# Designing a minibinder against a putative viral GIY-YIG endonuclease

How can a small protein grip a surface crowded with lysine and arginine? These side chains offer positive tips for salt bridges and long stems for packing, but they are flexible, and water competes for their charges. Such is the site on this target, a putative GIY-YIG endonuclease from unclassified viruses, or possibly one domain of it.

Target: MSTKAQYSVYCLKRVDIDGHAANRRKTYVGCTNNLKKRLREHNGEITGGAKSTRGGSWKFMFYVTGFPSRETALSCEKRFHLLRTRDRARGLVTVLSKDRWPRSRGKADIIPSDFDLVLYCNAKDFEGLEIPPYVTVHDLALK

Starting design, a 76-residue minibinder with three helices: MSADEVIEAAAEEFLRILEANDVDEDDRENIYYYAYQTAENYQDLVSDNGEELSEDELQDFAVDVLDDADELFAQQ

Here is the predicted structure of the unmutated complex.
């Protein structure tokens, strides 16, 4: 709803790795209703970060805003992870391109094109990908 | 078994696997790996004619397992 915090699905990239550092986790995907606070948590500036991001320095690679509820953002995040791909931009486009995200127990399908989703990214990271027309695209605002 | 009963059984097994492997609640990649594996192990109980689910169907089933596990956890 327009008067409540909206939920976002985001992808972080690790930025404290030079070309010589061995680091097993170079990206992190999650969801939140407060992108700015969540980034500070992952960077260890405040309590609440994830164990897998501990000790690293992180910036947004991209984030999608406009999910109307935690459940809808979580459905996107879960489907994103279940693609089992490290090509994060392609994975996001795959999930957002689905017509519906089915739910069990008689619940209605989630129809992502009903949402006013906005993708914030660097255009080069999505080069060659066809972002669905219902998604508005902007340059990355939060760093 | 009905589809809902299969989902519940898979969700209970998924939660047991997370506990047995001491999976950290913030280790999202491993959580989703085990959810996918549990869905693969239970897929023949939800598929038509016992055939393997398509990749999209398996992902949908794994989401169902995750959603049901979230509900079971919230009840505790």
């Amino acid at each position: 709803m327009s008067t409540k915090a909206q939920y976002s699905v985001y992808c972080l990239k690790r930025v404290d790795i030079d070309g010589h550092a061995a680091n097993r986790r170079k990206t992190y995907v999650g969801c939140t209703n407060n992108l700015k606070k969540r980034l500070r948590e992952h960077n260890g500036e405040i309590t609440g970060g994830a164990k897998s991001t501990r000790g690293g320095s992180w910036k947004f690679m991209f984030y999608v805003t406009g999910f109307p509820s935690r459940e809808t953002a979580l459905s996107c995040e879960k489907r994103f992870h279940l693609l089992r791909t490290r090509d994060r931009a392609r994975g996001l486009v795959t999930v957002l391109s689905k017509d519906r995200w089915p739910r069990s127990r008689g619940k209605a399908d989630i129809i992502p094109s009903d949402f006013d989703l906005v993708l914030y990214c660097n255009a080069k990271d999505f080069e060659g990908l066809e972002i669905p027309p219902y998604v508005t695209v902007h340059d990355l605002a939060l760093k | 078994m009905s589809a809902d009963e299969v989902i519940e059984a898979a969700a209970e097994e998924f939660l047991r696997i997370l506990e047995a492997n001491d999976v950290d609640e913030d280790d999202r990649e491993n959580i989703y790996y085990y959810a996918y594996q549990t869905a693969e192990n239970y897929q023949d109980l939800v598929s038509d004619n016992g055939e393997e689910l398509s990749e999209d169907e398996l992902q949908d089933f794994a989401v169902d397992v995750l959603d049901d596990a979230d509900e079971l956890f919230a009840q505790q």

All structures and binding effects here are computed, and none is measured. Each step makes substitutions in the working design, the best binder so far, and is judged against it.

## Step 1: D26N, Y36K, D68Y

The binder's loop residue Asp26 rests on target Ala50, Tyr36 in helix 2 lies against target Leu82 and Arg84, and Asp68 in helix 3 pairs with target Arg105. What happens when all three change?

Result: Predicted binding is improved, and this becomes the working design. Asn26 has no steady partner, Lys36 grazes Leu82, and Tyr68 packs against Arg105. The binder's Glu8 and Glu71 now pair with Arg105, perhaps making up for the lost aspartate, but no single substitution can be credited.

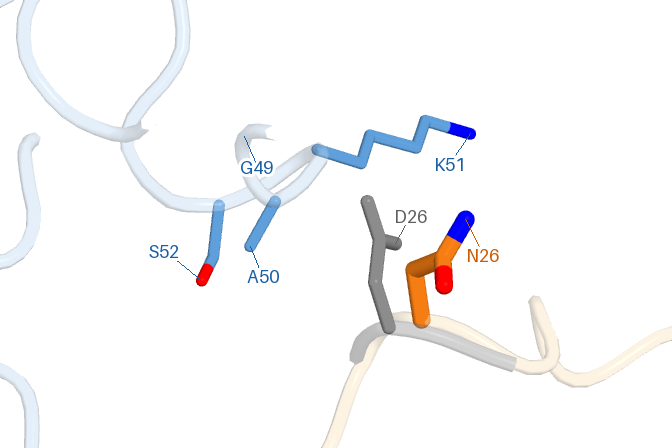
D26N beside target Ala50 and Lys51, with the old side chain gray, the new one orange and target residues blue. Here and below, any dashes link polar atoms that lie close in one sampled model; only those that persist from model to model count as bonds in the text.

## Step 2: E8R, R28M

Glu8 in binder helix 1 forms a salt bridge with target Arg105, and Arg28 in helix 2 forms one with target Glu77. Can the first turn positive and the second nonpolar?

Result: The pair is predicted to be strongly deleterious. No reliable bound arrangement emerges, plausibly because both pairings are removed and Arg8 would face a like charge.

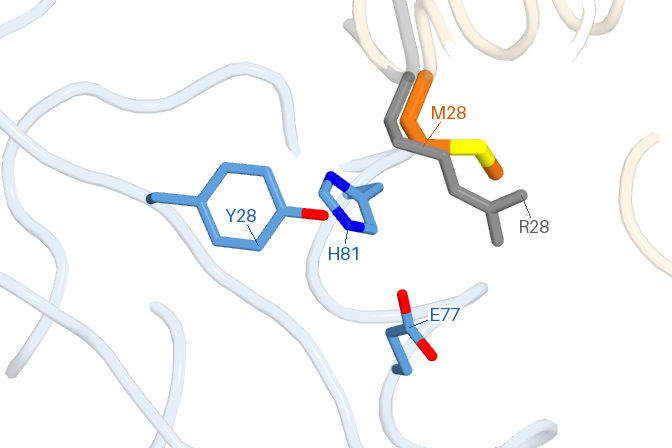
R28M with target Tyr28, Glu77 and His81.

## Step 3: E29L

Glu29 in binder helix 2 packs and pairs with target Arg25 and hydrogen-bonds to target His81. Would leucine serve here?

Result: This is a far poorer predicted binder, with no dependable placement. Leucine can pack but offers neither charge nor hydrogen bonding, which probably explains the loss.

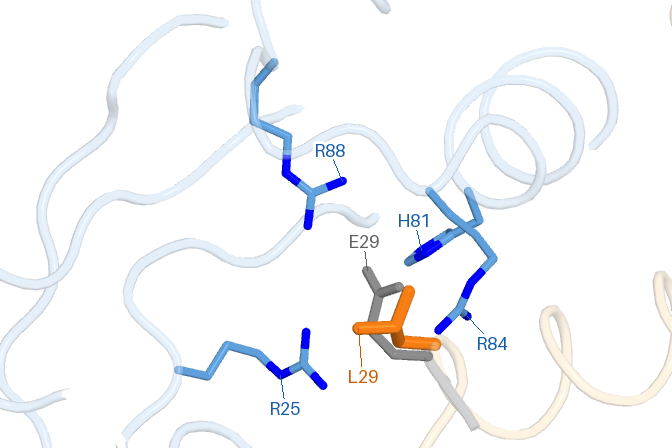
E29L, overlaid on the earlier pose, with target Arg25, His81 and Arg88.

## Step 4: E8A, R28M

The binder's Glu8 and Arg28 still pair with target Arg105 and Glu77. What if methionine is accompanied by alanine at position 8?

Result: Predicted binding is reduced. Ala8 has no stable contact, and Met28 only brushes target Tyr28 and His81. The milder loss than in step 2, which differs only at position 8, suggests that arginine there adds its own penalty.

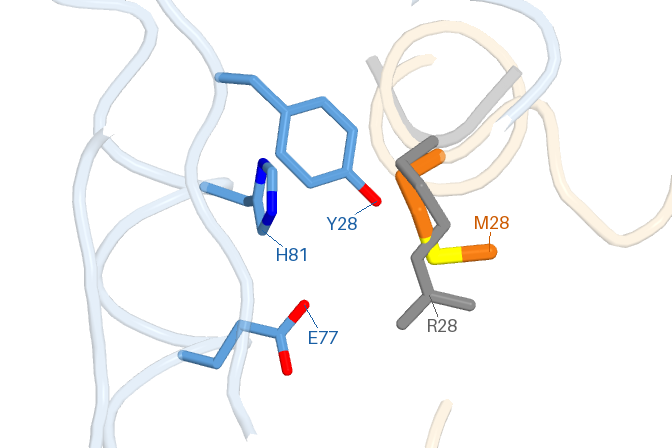
R28M beside target Tyr28, Glu77 and His81.

## Step 5: D56G, Y68Q

In binder helix 3, Asp56 grazes target Lys98 and Tyr68 lies against target Arg105. How do glycine and glutamine compare?

Result: Together they are predicted to diminish binding sharply, and the docking is uncertain. Glycine may loosen the helix, while glutamine lacks a ring to lay against arginine; either could be responsible.

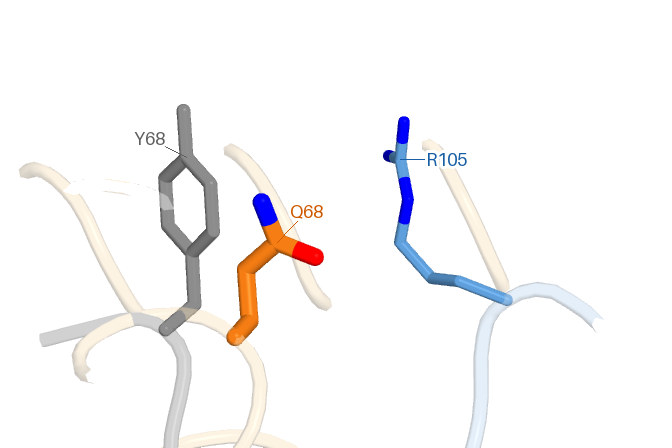
Y68Q with target Arg105.

## Step 6: E29G

The binder's Glu29 engages target Arg25 and His81. What follows from removing its side chain altogether?

Result: Predicted binding is greatly reduced, and no trustworthy complex forms. Since leucine and glycine both fare badly on their own, the missing carboxylate is the likeliest common cause.

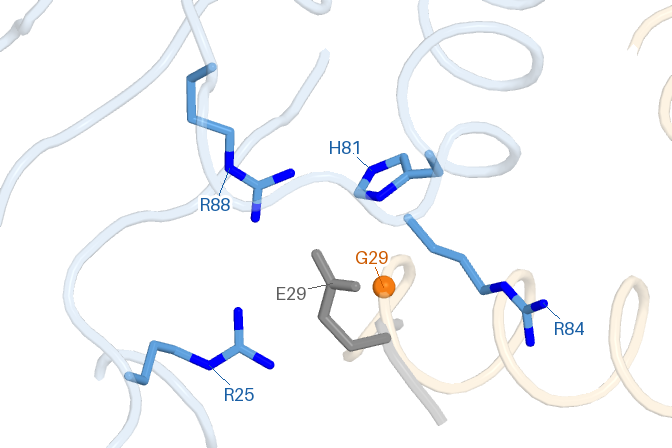
E29G with target Arg25, His81 and Arg88.

## Step 7: N26Q, E29F, Y33Q

The binder's Asn26 has no steady partner, Glu29 engages target Arg25 and His81, and Tyr33 in helix 2 rests on target Arg84. Can an aromatic ring move from position 33 to 29 while the loop side chain lengthens?

Result: The set is predicted to be highly deleterious, leaving the binding mode unresolved. Losing Glu29 could be enough, so little is learned about the other positions.

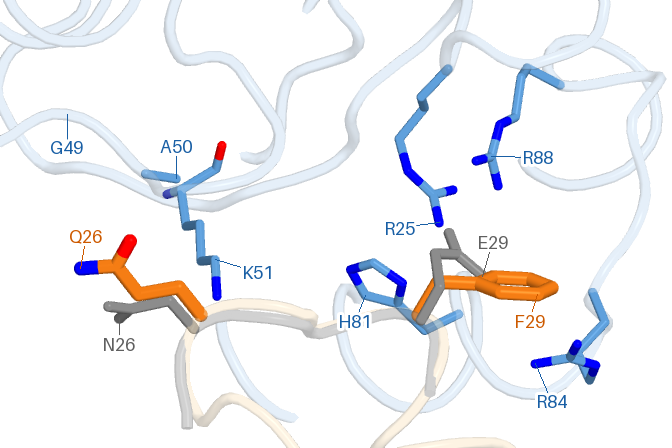
E29F and N26Q, overlaid on the earlier pose, with target Arg25, Lys51 and His81.

## Step 8: D60Q, D64Y

In binder helix 3, Asp60 pairs with target Arg79 and Lys98 and touches target Pro102, while Asp64 sits against target Ser104. Would larger, neutral residues suit?

Result: The variant is a much poorer predicted binder and has no well-defined pose. Glutamine cannot form Asp60's salt bridges, and tyrosine may crowd the target's loop.

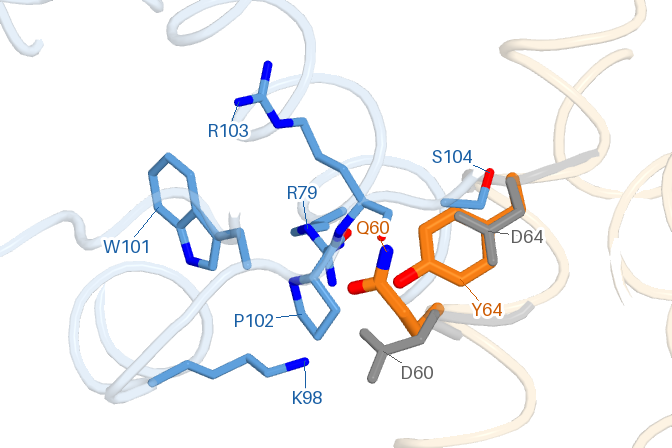
D60Q and D64Y, overlaid on the earlier pose, with target Arg79, Lys98, Pro102 and Ser104.

## Step 9: E8H, N26R

The binder's Glu8 pairs with target Arg105, while Asn26 holds nothing steadily. What do histidine and arginine bring?

Result: They are predicted to diminish binding. His8 finds no lasting partner, and Arg26 makes a backbone hydrogen bond with target Tyr28. The binder's Asp22 and Asp24 gain contacts with target Lys51, but Asp60 loses target Lys98. The gains apparently do not repay the lost pairings and the more positive charge.

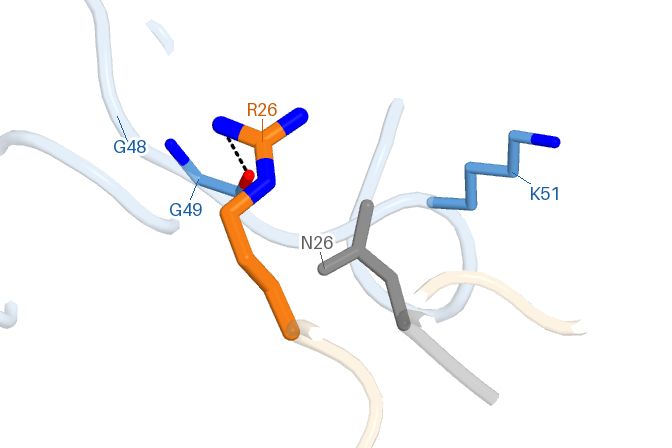
N26R with target Gly48, Gly49 and Lys51.

## Step 10: E8K, D24M

The binder's Glu8 and loop residue Asp24 form salt bridges with target Arg105 and Lys51, respectively. Can lysine and methionine take their places?

Result: Predicted binding is reduced. Neither new residue keeps a stable contact, although the binder's Asp27 takes over Lys51. Every replacement of Glu8 has accompanied a loss, which hints that its charge helps, though none is tested alone.

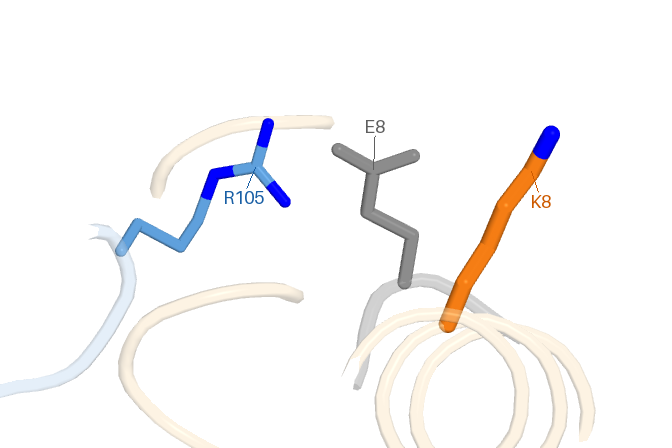
E8K with target Arg105.

## Step 11: D24Q, K36E, L66F

The binder's Asp24 pairs with target Lys51, Lys36 grazes target Leu82, and Leu66 in helix 3 packs against target Lys78. How do an amide, an acid and a ring fare in these places?

Result: This combination is predicted to be severely deleterious, with no credible docking. Losing Asp24's charge or crowding Lys78 might be the cause, but the three effects cannot be separated.

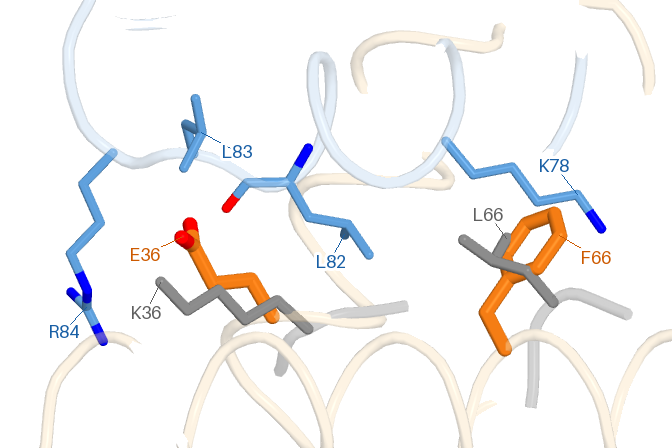
K36E and L66F with target Lys78, Leu82 and Arg84.

## Step 12: I7N, Q59L

Ile7 in binder helix 1 brushes target Ser104. Gln59 in helix 3 packs against target Arg79 and Leu82 and hydrogen-bonds to the Arg79 backbone. What if the first becomes polar and the second nonpolar?

Result: This is a poorer predicted binder. Leu59 packs against target Leu82 and Leu83 but gives up Arg79. Asn7 has no steady contact, and the binder's Asp4 leaves target Arg105, so helix 1 may be disturbed.

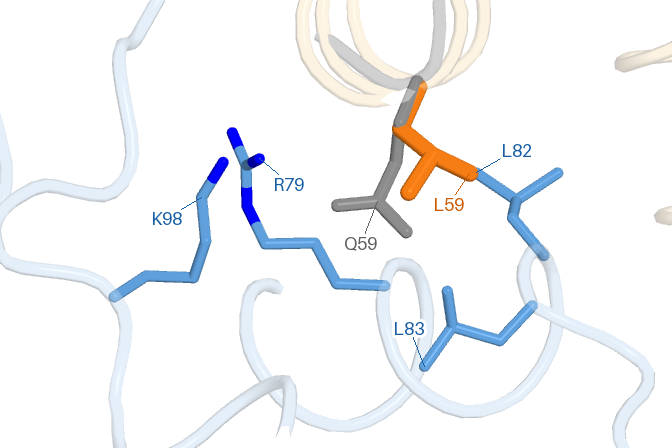
Q59L with target Arg79, Leu82 and Leu83.

## Step 13: N26Q, D56N, Q59E

The binder's Asn26 lacks a steady partner, Asp56 grazes target Lys98, and Gln59 meets target Arg79 and Leu82. Can a negative charge shift from position 56 to 59 as the loop side chain grows?

Result: Predicted binding is markedly reduced, and the complex is poorly defined. Glutamate may sit badly against Leu82, and it cannot donate a hydrogen bond as glutamine can, but the other substitutions may contribute.

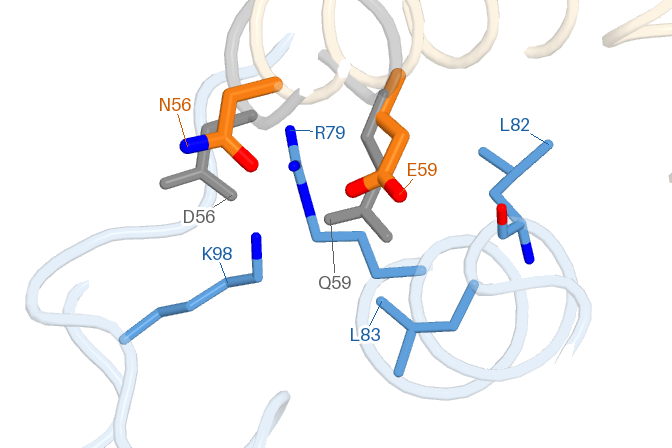
Q59E and D56N with target Arg79, Leu82 and Lys98.

## Step 14: R28E, N41E, Y68E

The binder's Arg28 pairs with target Glu77, Asn41 in helix 2 has no stable contact, and Tyr68 rests on target Arg105. What do three glutamates do on this basic surface?

Result: They are predicted to diminish binding greatly, and no convincing pose appears. Glu28 would face Glu77 and Tyr68's ring is gone, suggesting that local matching matters more than net charge.

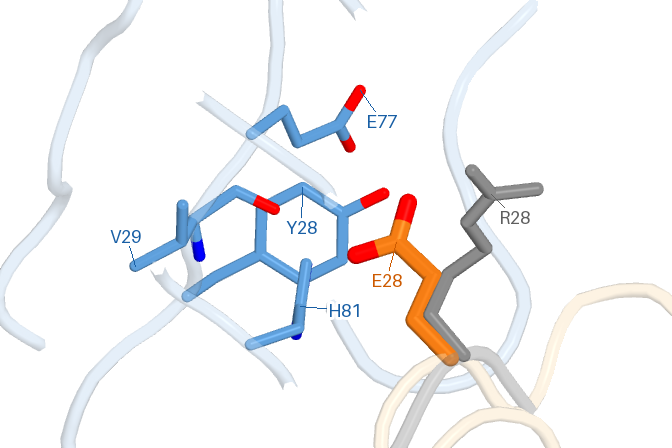
R28E, overlaid on the earlier pose, with target Tyr28, Glu77 and His81.

## Step 15: N26D

Asn26 in the binder's loop still has no lasting partner. What does restoring the original aspartate do?

Result: The substitution is predicted to be beneficial and enters the working design. Asp26 pairs with target Arg38 and rests on target Ala50, and the binder's Arg28 regains target Tyr28, though Asp60 loses target Lys98. The two side chains are similar in size, so charge probably explains the gain. Step 1 likely improved despite D26N.

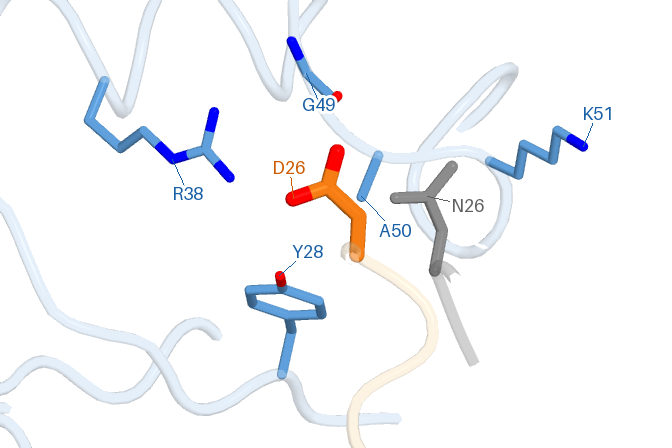
N26D with target Arg38, Ala50 and Lys51.

## Step 16: K36A, E71Y

The binder's Lys36 lightly touches target Leu82 and Arg84, and Glu71 in helix 3 pairs with target Lys107. Can both charges go?

Result: Predicted binding is much reduced, without a dependable pose. Lys36 makes so little contact that losing Glu71's salt bridge seems the likelier cause.

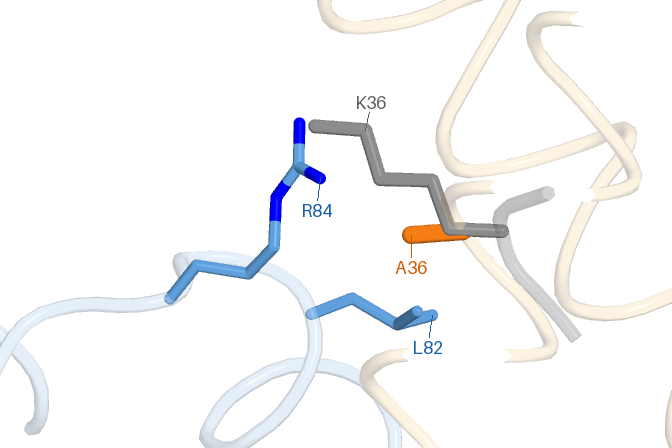
K36A with target Leu82 and Arg84.

## Step 17: E29R, Y32L, Q59R

The binder's Glu29 now pairs with target Arg88, Tyr32 in helix 2 lies against target Lys78 and His81, and Gln59 touches target Leu82. How would two arginines and a leucine fit?

Result: The trio is predicted to be strongly deleterious, and its placement is uncertain. The arginines are probably repelled by the basic surface, and leucine may cover less of it than tyrosine.

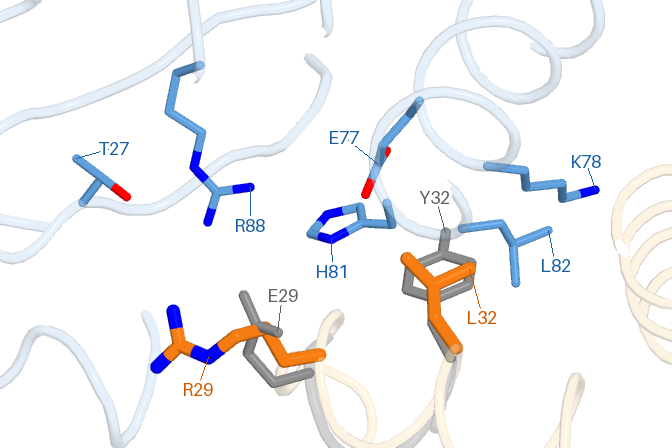
Y32L and E29R, overlaid on the earlier pose, with target Lys78, His81 and Arg88.

## Step 18: K36E, Q59I

The binder's Lys36 skims target Leu82 and Arg84, while Gln59 rests on Leu82. What comes of a charge reversal paired with a branched, nonpolar side chain?

Result: The pair is predicted to boost binding greatly and is kept. Glu36 forms a salt bridge with Arg84, as does the binder's Glu40. Ile59 packs against target Arg79, Leu82 and Leu83, and the binder's Tyr32 reaches Leu82, although Asp26 and Glu29 lose their salt bridges. Matched charge and fuller packing plausibly both help, but neither substitution is isolated. The loss in step 11 may therefore have come from K36E's companions.

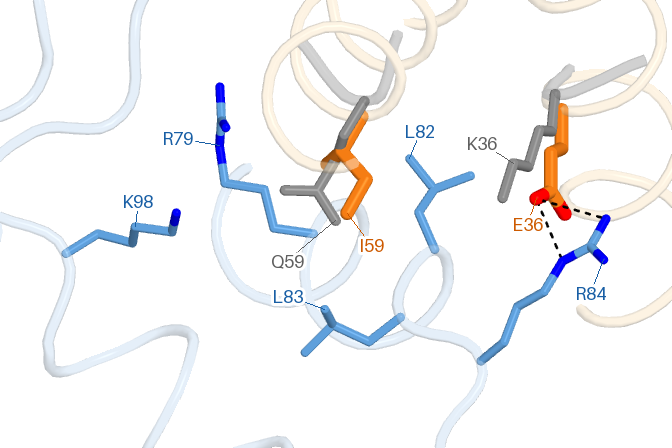
Q59I and K36E with target Arg79, Leu82, Leu83 and Arg84.

## The final design

The step 18 design is the best overall, a far better predicted binder than the start, with a confidently modelled interface. It differs by Y36E, Q59I and D68Y.

Final sequence: MSADEVIEAAAEEFLRILEANDVDEDDRENIYYYAEQTAENYQDLVSDNGEELSEDELIDFAVDVLDYADELFAQQ

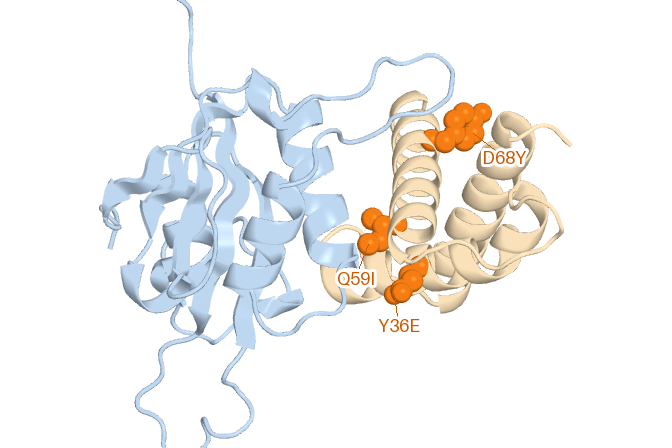
The final complex, with the target pale blue, the binder pale orange and the side chains changed from the start as orange spheres.

## What this target wants

The predictions favor a nonpolar patch surrounded by well-placed acids. The binder's Tyr32, Ile59, Ala62, Val63 and Leu66 cover the stretch of target that includes Lys78, Arg79, His81, Leu82 and Leu83, while Tyr68 lies against target Arg105.

Around this patch, binder Asp24 pairs with target Lys51, Glu36 and Glu40 with Arg84, Asp56 with Lys98, Asp60 with Arg79, Asp67 and Asp70 with Lys78, and Glu71 with Arg105 and Lys107. The exception is binder Arg28, whose positive charge matches target Glu77. Single substitutions support acids at binder positions 26 and 29, although Glu29 has no steady contact in the final model. The other preferences rest on combined substitutions and modelled contacts.

The predictions argue against replacing Glu29 or Arg28, stripping paired acids, putting a charge at position 59, and bringing positive side chains up to the target's lysines and arginines.